How does one protein hold on to a surface where acidic side chains lie among greasy ones? Covering hydrocarbon is generally favorable, but taking water away from a charge carries a cost. The endoribonuclease YbeY from Actinomycetota poses this problem across a set of strands and their neighboring loops.

The target sequence: MPEGNSKKIVVISNLLEKTLDADDATYIDVIDKRSGKNSEISLRSLEEFAKKIVEETAPKKRPLEMNVILLDPEEISALNERYLSKSGPTDVLAFPIDDPDGETDDSIYLMGDVCICPEVAARQAKEKGLNFEDEIALLLTHGILHLLGYDHYEESAEVEMKKMERILTQRYVKHLRDNDV

The starting design, a 94-residue minibinder: MARIKIYRSGVGVKIMDLDLDEVREIKDRVLERLEKRGIDVEDEIDDIDYKVTLSGYGVLRFKLENRELAKEIVELTIEEMEKFGVDEYEVIEK

A model of the two together, with the target as the first chain:
Amino acid sequence: MPEGNSKKIVVISNLLEKTLDADDATYIDVIDKRSGKNSEISLRSLEEFAKKIVEETAPKKRPLEMNVILLDPEEISALNERYLSKSGPTDVLAFPIDDPDGETDDSIYLMGDVCICPEVAARQAKEKGLNFEDEIALLLTHGILHLLGYDHYEESAEVEMKKMERILTQRYVKHLRDNDV
Amino acid sequence: MARIKIYRSGVGVKIMDLDLDEVREIKDRVLERLEKRGIDVEDEIDDIDYKVTLSGYGVLRFKLENRELAKEIVELTIEEMEKFGVDEYEVIEK
Repeated sequence: MPEGNSKKIVVISNLLEKTLDADDATYIDVIDKRSGKNSEISLRSLEEFAKKIVEETAPKKRPLEMNVILLDPEEISALNERYLSKSGPTDVLAFPIDDPDGETDDSIYLMGDVCICPEVAARQAKEKGLNFEDEIALLLTHGILHLLGYDHYEESAEVEMKKMERILTQRYVKHLRDNDV
Repeated sequence: MARIKIYRSGVGVKIMDLDLDEVREIKDRVLERLEKRGIDVEDEIDDIDYKVTLSGYGVLRFKLENRELAKEIVELTIEEMEKFGVDEYEVIEK
């Protein structure tokens, strides 16, 4: 089977059971760019978790897509320095792409990217006495809400975003715990 | 690495490690090759968008409804990406 090592041929999806028009309007790509890839996190579980969060929180009127990008500490630190102050956490960054209020026709809405550093997340979970999968779930939920603009308006929006993060994380975190942890 | 998705509404391409000029060149070459095959790209393709995201990957999107043309766009995009050293990719039909 092809793996991430210099493959030239692609894996084709099994779309034959479903029509492209209606069966899946939410697409989550998980992209692992870490050099020492390991199995601490199931990429499929991340995809499933993110999909549940997005399906509950995003507008339902058009196909949409987002990326979850796993980075080493050096890579995410470089992005953090370039675009944010050094005082912010380096375990997660969120980068919106398309305007959520843009055209609602048949166009695919590319929400944006949530970049996570699992190594930093693991360290922070350990320091807090928290389960690693719970920390990843919270970070990913936070990033998704950020892409959707929940922190865009005012101070009361920040409080509401934090409440939603906790509720959504708690509701769906089992998707991360139920796979090869 | 690249990921290519074929939707009912078009084709979406995500390409790692290329800059904006390289993504634009891929777009331009694909359109040029389609025209050489007798396809009126202005009439057959409703919209084209390309960019490089803040996360550092290229995006190239073609809005169209013709499934056969979408597959042809994917084939040409793969060939043009390979000229820039992008030889690892997935194609997913949705």

Every structure and binding outcome here is computed, and none is measured. Each mutant is made from, and compared with, the best design so far, called the working design.

## Position 57

Q: Would Tyr57→Ser help or hurt the predicted interaction?

A: Hurt. On the binder's fourth strand, Tyr57 lies against target Asn67, Ile69 and Asp113, hydrogen bonding to Asn67 and Asp113. With serine, the binder cannot be placed reliably, probably because so small a residue leaves the ring's space empty. Tyrosine stays.

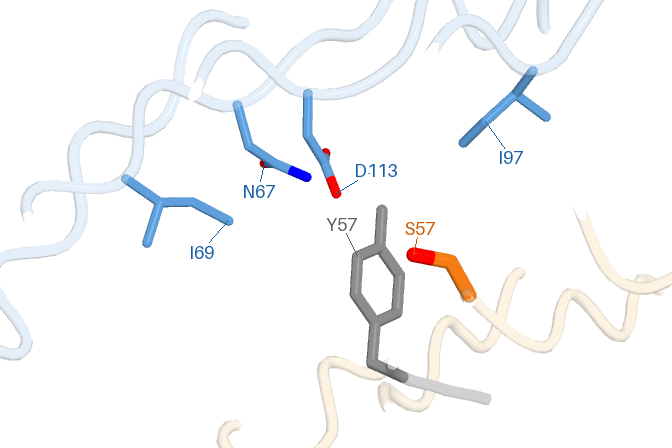
Tyr57→Ser, with the old side chain gray, the new one orange, and target Asn67, Ile69, Ile97 and Asp113 blue. Here and below, any dashes link polar atoms that lie close in one sampled model; the discussion ignores those that don't recur across predictions.

## Positions 8 and 88

Q: Is Arg8→Ala with Glu88→Met beneficial, detrimental or neutral?

A: Neutral, as predicted. Binder Arg8 only grazes target Leu20, so alanine gives up little. On the fifth strand, Met88 reaches target Ile9 where glutamate has no lasting partner, while binder Arg3 loses its hydrogen bond to the backbone of target Val30. Neither substitution is kept.

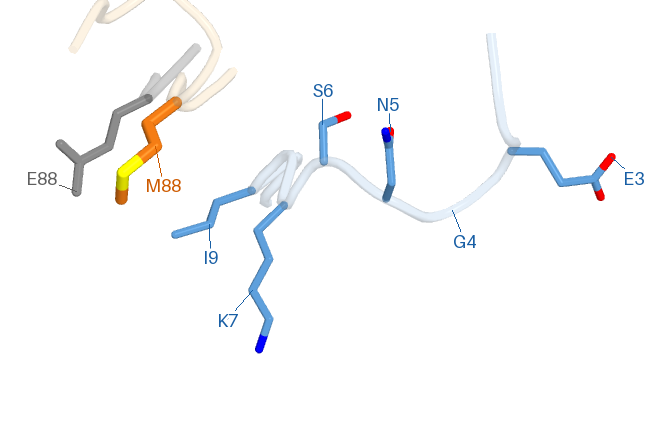
Glu88→Met, with target Glu3, Lys7 and Ile9.

## Positions 7 and 89

Q: Will Tyr7→Met with Tyr89→Asp let the binder engage more strongly?

A: No, less strongly, by prediction. Binder Tyr7 rests on target Tyr27 and Ile108 and hydrogen bonds to Glu65, while binder Tyr89 covers target Lys8 and Val10. The mutant has no dependable bound arrangement and is dropped. Lost aromatic packing is a plausible cause, but the blame cannot be divided.

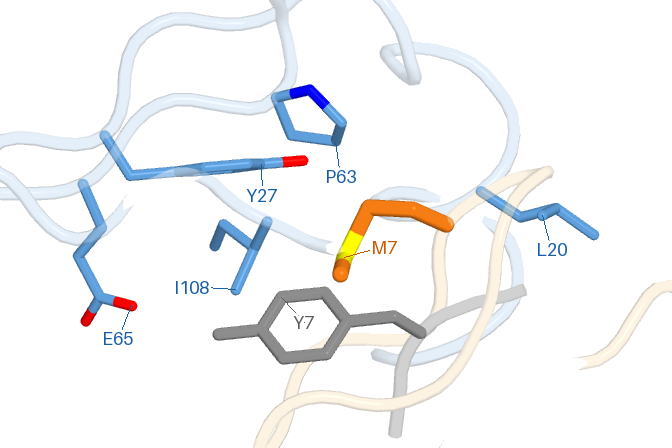
Tyr7→Met, with target Tyr27, Glu65 and Ile108.

## Position 89

Q: Would Tyr89→Leu help or hurt modelled binding?

A: Neither, really. Leucine meets target Ile12 in place of Lys8 and Val10. The binder shifts, its Arg8 gaining a salt bridge to target Asp23 and its Ser9 losing a hydrogen bond to target Asp106. A ring seems dispensable here, though the working design stays as it is.

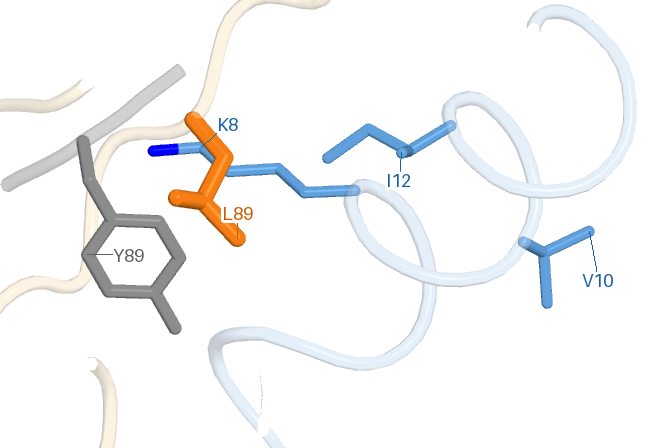
Tyr89→Leu, with target Lys8, Val10 and Ile12.

## Position 8

Q: Choose one label for Arg8→Asn: beneficial, detrimental or neutral?

A: Neutral in the prediction. Arginine's glancing touch on target Leu20 disappears, and binder Lys63 settles against target Asp106. As with alanine, this loop side chain appears to matter little. The substitution is not kept.

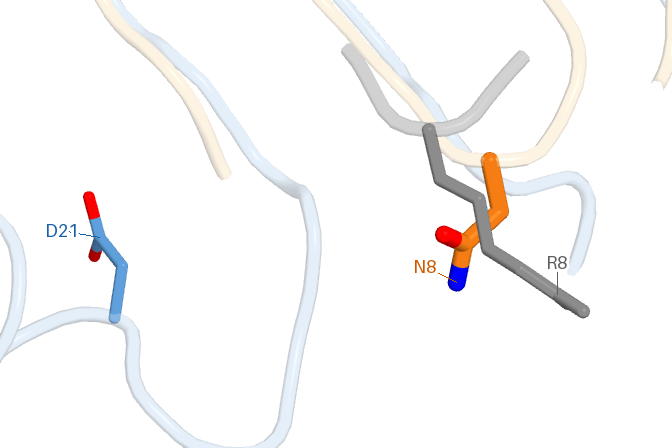
Arg8→Asn, with target Asp21.

## Positions 53 and 93

Q: Will Thr53→Asn with Glu93→Tyr make the binder engage more strongly?

A: No, predicted binding is far weaker. Beforehand, binder Thr53 on the third strand touches target Ile97, and binder Glu93 touches target Leu15. Afterward, no trustworthy placement emerges. Asparagine lacks threonine's methyl group and may suit Ile97 poorly, but the bulky tyrosine could also be responsible. Both are discarded.

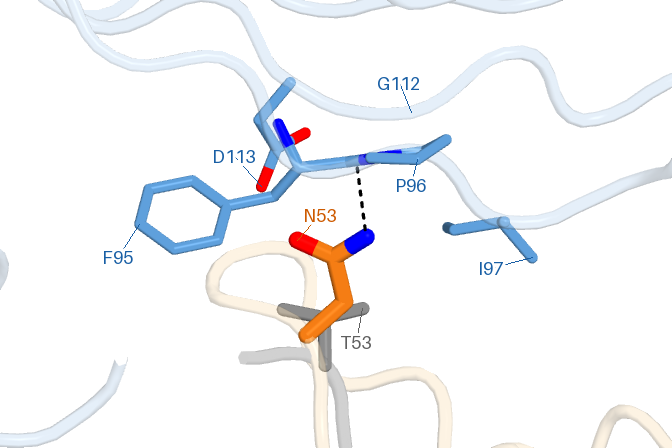
Thr53→Asn, with target Phe95, Ile97 and Asp113.

## Position 94

Q: Would Lys94→Met help or hurt the computed interaction?

A: Neither. The binder's last residue leans on target Tyr27 either way, suggesting that a hydrocarbon stretch suffices. Binder Lys63 gains a salt bridge to target Asp106 without evident benefit, and Lys94 remains.

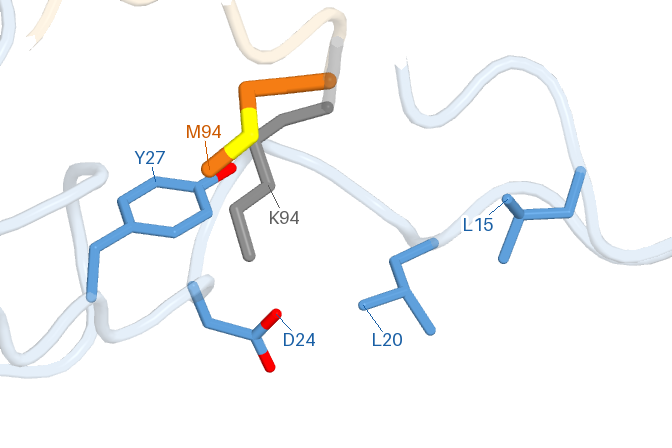
Lys94→Met, with target Leu20, Asp24 and Tyr27.

## Positions 5 and 54

Q: Which label fits Lys5→Phe with Leu54→Pro: beneficial, detrimental or neutral?

A: Beneficial, by prediction, and this becomes the working design. On the first strand, position 5 trades salt bridges with target Asp29 and Glu65 for packing against Tyr27 and Ile108. The binder moves, its Arg3 now pairing with Glu65 and its Tyr7 leaving Tyr27 for target Asp106 and Ser107. Pro54 retains leucine's contacts with target Tyr83 and Phe95. The ring may cover greasy surface better, and proline may stiffen its loop, but the effects are not separated.

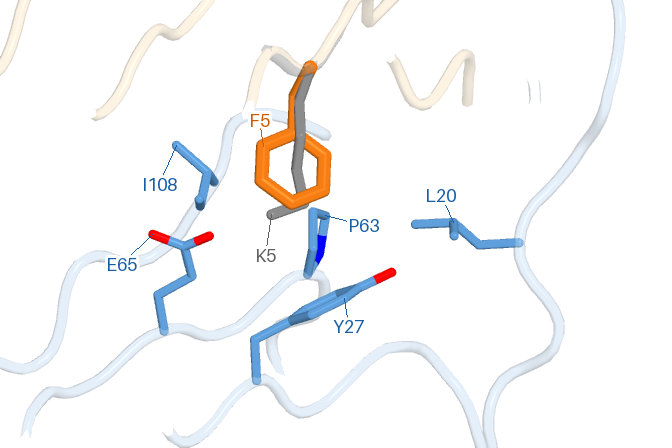
Lys5→Phe, with the old binder laid onto the new pose, beside target Tyr27, Glu65 and Ile108.

## Positions 55 and 91

Q: Will Ser55→Gln with Val91→Trp let the binder engage more strongly?

A: No, less strongly, as modelled. Binder Ser55 hydrogen bonds to target Asp113 and, through its backbone, to Lys33. Glutamine lies against target Phe95 instead. Trp91 gains a contact with target Leu15, but the binder shifts and its Arg8 and Ser9 lose side-chain or backbone hydrogen bonds to target Asp106, only partly replaced. Either larger residue could drive the movement, and neither is kept.

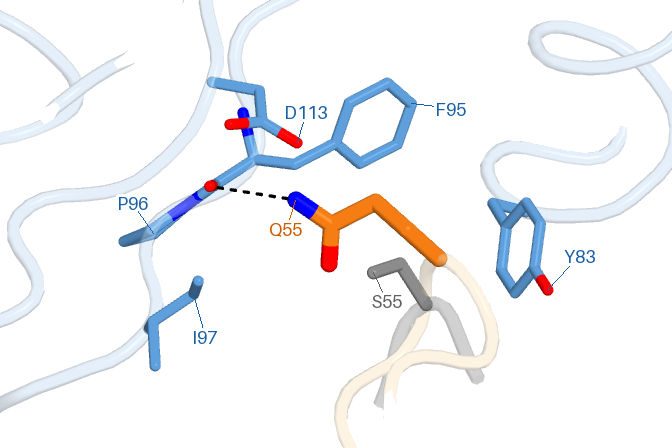
Ser55→Gln, with the old binder laid onto the new pose, beside target Phe95 and Asp113.

## Positions 5 and 56

Q: Would Phe5→Val with Gly56→Tyr help or hurt predicted binding?

A: Hurt, badly. Valine loses the ring's hold on target Tyr27 and Ile108, suggesting that hydrophobicity without reach is insufficient. Tyr56 merely brushes target Lys33, and replacing glycine might also strain the binder's backbone. The pair is dropped.

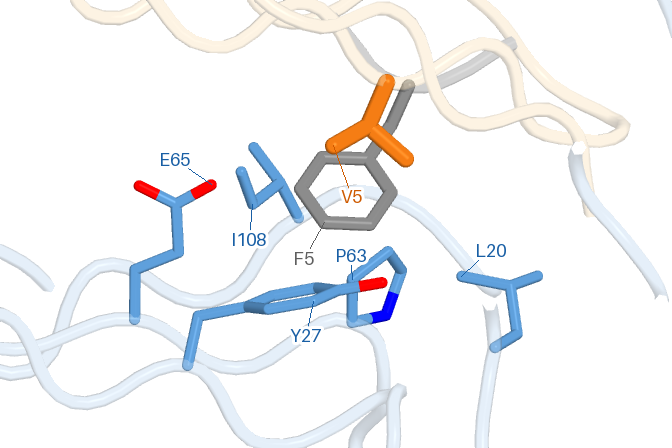
Phe5→Val, with target Tyr27, Pro63 and Ile108.

## Positions 12 and 57

Q: Is Gly12→Thr with Tyr57→Phe beneficial, detrimental or neutral?

A: Beneficial in the prediction, and both join the working design. On the second strand, Thr12 reaches target Ile108 where glycine offers no side chain. Phe57 surrenders the hydrogen bond to target Asp113 and sits against Ile31, Asn67 and Ile69. As the binder resettles, its Lys14 switches from target Asp29 to Asp113, perhaps compensating for the missing hydroxyl, and its Asp17 pairs with target Lys33. The credit belongs to the pair.

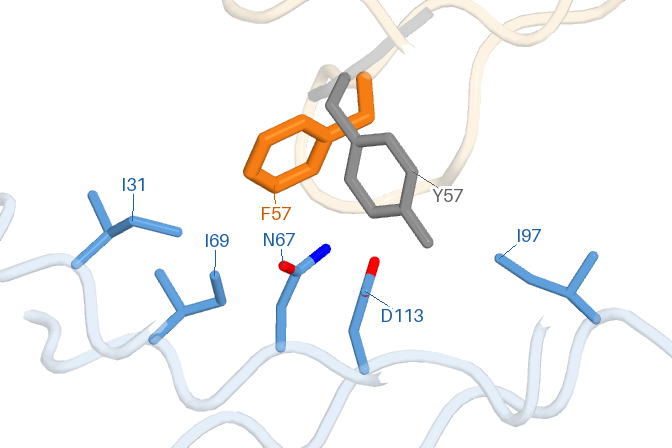
Tyr57→Phe, with target Ile31, Asn67, Ile69 and Asp113.

## Position 3

Q: Will Arg3→Lys let the binder engage more strongly?

A: Yes, more strongly, as computed, so lysine enters the working design. Both residues form salt bridges with target Asp29 and Glu65. Lysine leaves target Tyr27, nestles against those acids and hydrogen bonds to Asn67. The binder shifts, bringing its Met1 onto target Asp29 and Ile31. With charge unchanged, the likely advantage is the fit of a compact amine over a broad guanidinium group.

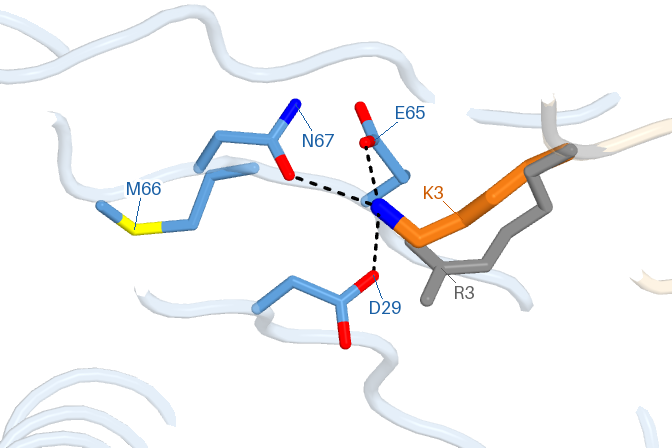
Arg3→Lys, with the old binder laid onto the new pose, beside target Asp29, Glu65 and Asn67.

## Position 61

Q: Would Arg61→Asn help or hurt the modelled interaction?

A: Hurt. From the fourth strand, Arg61 forms a salt bridge with target Asp98, hydrogen bonds to the backbone of Ile108 and lies along Leu110. Asparagine holds none of these, presumably lacking both length and charge. Arginine stays.

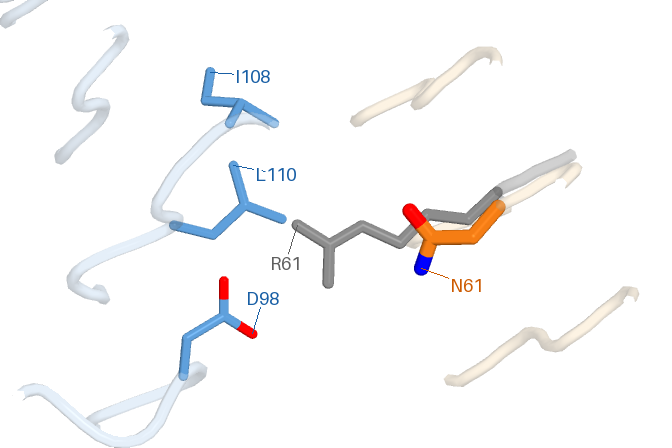
Arg61→Asn, with target Asp98, Ile108 and Leu110.

## Position 5

Q: Choose one label for Phe5→Asp: beneficial, detrimental or neutral?

A: Strongly detrimental, by prediction. Packing against target Tyr27, Glu65 and Ile108 gives way to a negative charge beside Glu65, and binder Met1 comes off target Asp29 and Ile31. Repulsion probably compounds the loss of the ring. This lone substitution shows that position 5 matters in itself, and phenylalanine is retained.

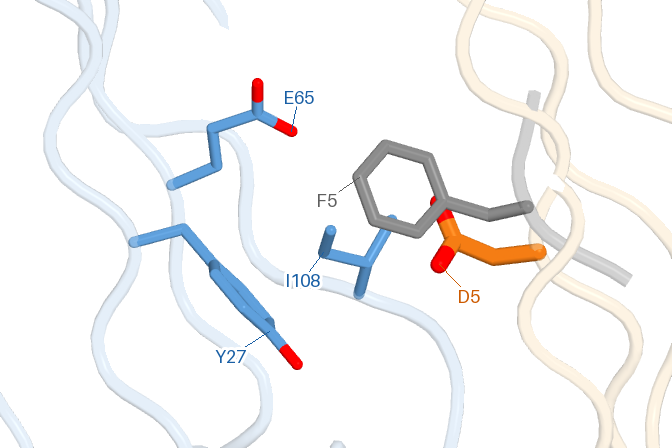
Phe5→Asp, with target Tyr27, Glu65 and Ile108.

## Positions 5 and 55

Q: Will Phe5→Arg with Ser55→Asn make the binder engage more strongly?

A: No, weaker binding is expected. Arg5 keeps target Tyr27 and forms salt bridges with Asp29 and Glu65, but loses Ile108. Asn55 preserves the hydrogen bond to target Asp113 and touches Ile69. The binder shifts, costing its Met1 and Lys3 packing. Another cation may add little where Lys3 already serves those acids, though asparagine's bulk could also contribute. Neither is kept.

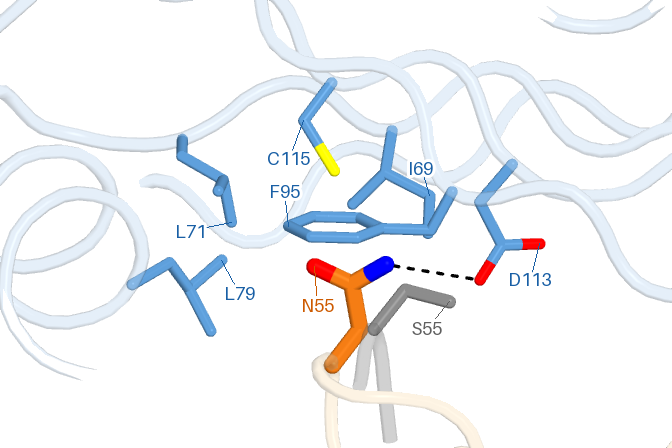
Ser55→Asn, with target Ile69, Phe95 and Asp113.

## Positions 3 and 17

Q: Would Lys3→Arg with Asp17→Val help or hurt predicted binding?

A: Hurt. Arginine keeps the salt bridges but loses the hydrogen bond to target Asn67, and binder Met1 loses its packing. Val17 cannot replace the loop's salt bridge to target Lys33. The result agrees with the earlier preference for lysine, leaving valine's share uncertain. The working design stands.

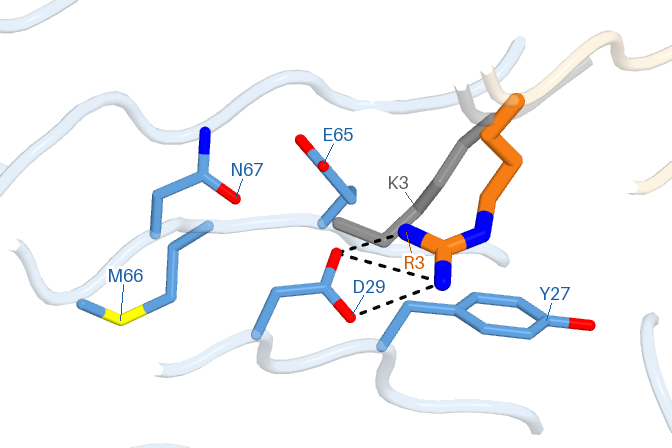
Lys3→Arg, with target Tyr27, Asp29, Glu65 and Asn67.

## Positions 17 and 54

Q: Which label fits Asp17→Glu with Pro54→Ile: beneficial, detrimental or neutral?

A: Detrimental, by a large predicted margin. Yet Glu17 still pairs with target Lys33, Ile54 still meets target Tyr83 and Phe95, and binder Met1 merely loses target Ile31. The contacts do not explain so large a fall. Proline's restraint on the loop may matter, but it is never tested alone. Both substitutions are dropped.

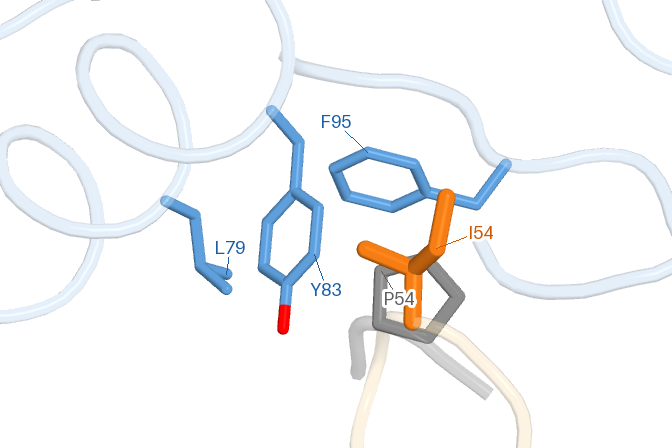
Pro54→Ile, with target Leu79, Tyr83 and Phe95.

## What the target asks of a binder

The best design carries Arg3→Lys, Lys5→Phe, Gly12→Thr, Leu54→Pro and Tyr57→Phe. It is predicted to bind far better than the start, with a confidently modelled interface.

Its sequence: MAKIFIYRSGVTVKIMDLDLDEVREIKDRVLERLEKRGIDVEDEIDDIDYKVTPSGFGVLRFKLENRELAKEIVELTIEEMEKFGVDEYEVIEK

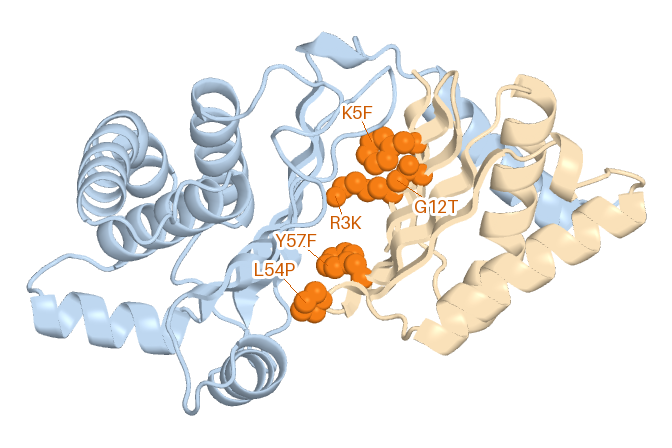
The final complex, with the target pale blue, the binder pale orange and side chains that differ from the start as orange spheres.

The predictions favor aromatic rings at binder position 5, against target Tyr27 and Ile108, and at position 57, against target Ile31, Asn67 and Ile69. They also favor carefully fitted positive charges: lysine at position 3 for target Asp29, Glu65 and Asn67, and arginine at position 61 for target Asp98.

With less certainty, since the evidence comes from paired substitutions, they favor Tyr7 and Thr12 near target Ile108, Thr53 against target Ile97, Pro54 against target Tyr83 and Phe95, a small Ser55 beside target Asp113, and Asp17 opposite target Lys33. Binder positions 8, 88 and 94 appear tolerant, and position 89 accepts leucine.

The predictions argue against shortening the side chains at positions 5, 57 and 61, and especially against an acid at position 5 beside target Glu65. Extra salt bridges alone do not assure a predicted gain. What fares best is a binder that covers the greasy patches with rings and meets the neighboring acids with cations of suitable shape and reach.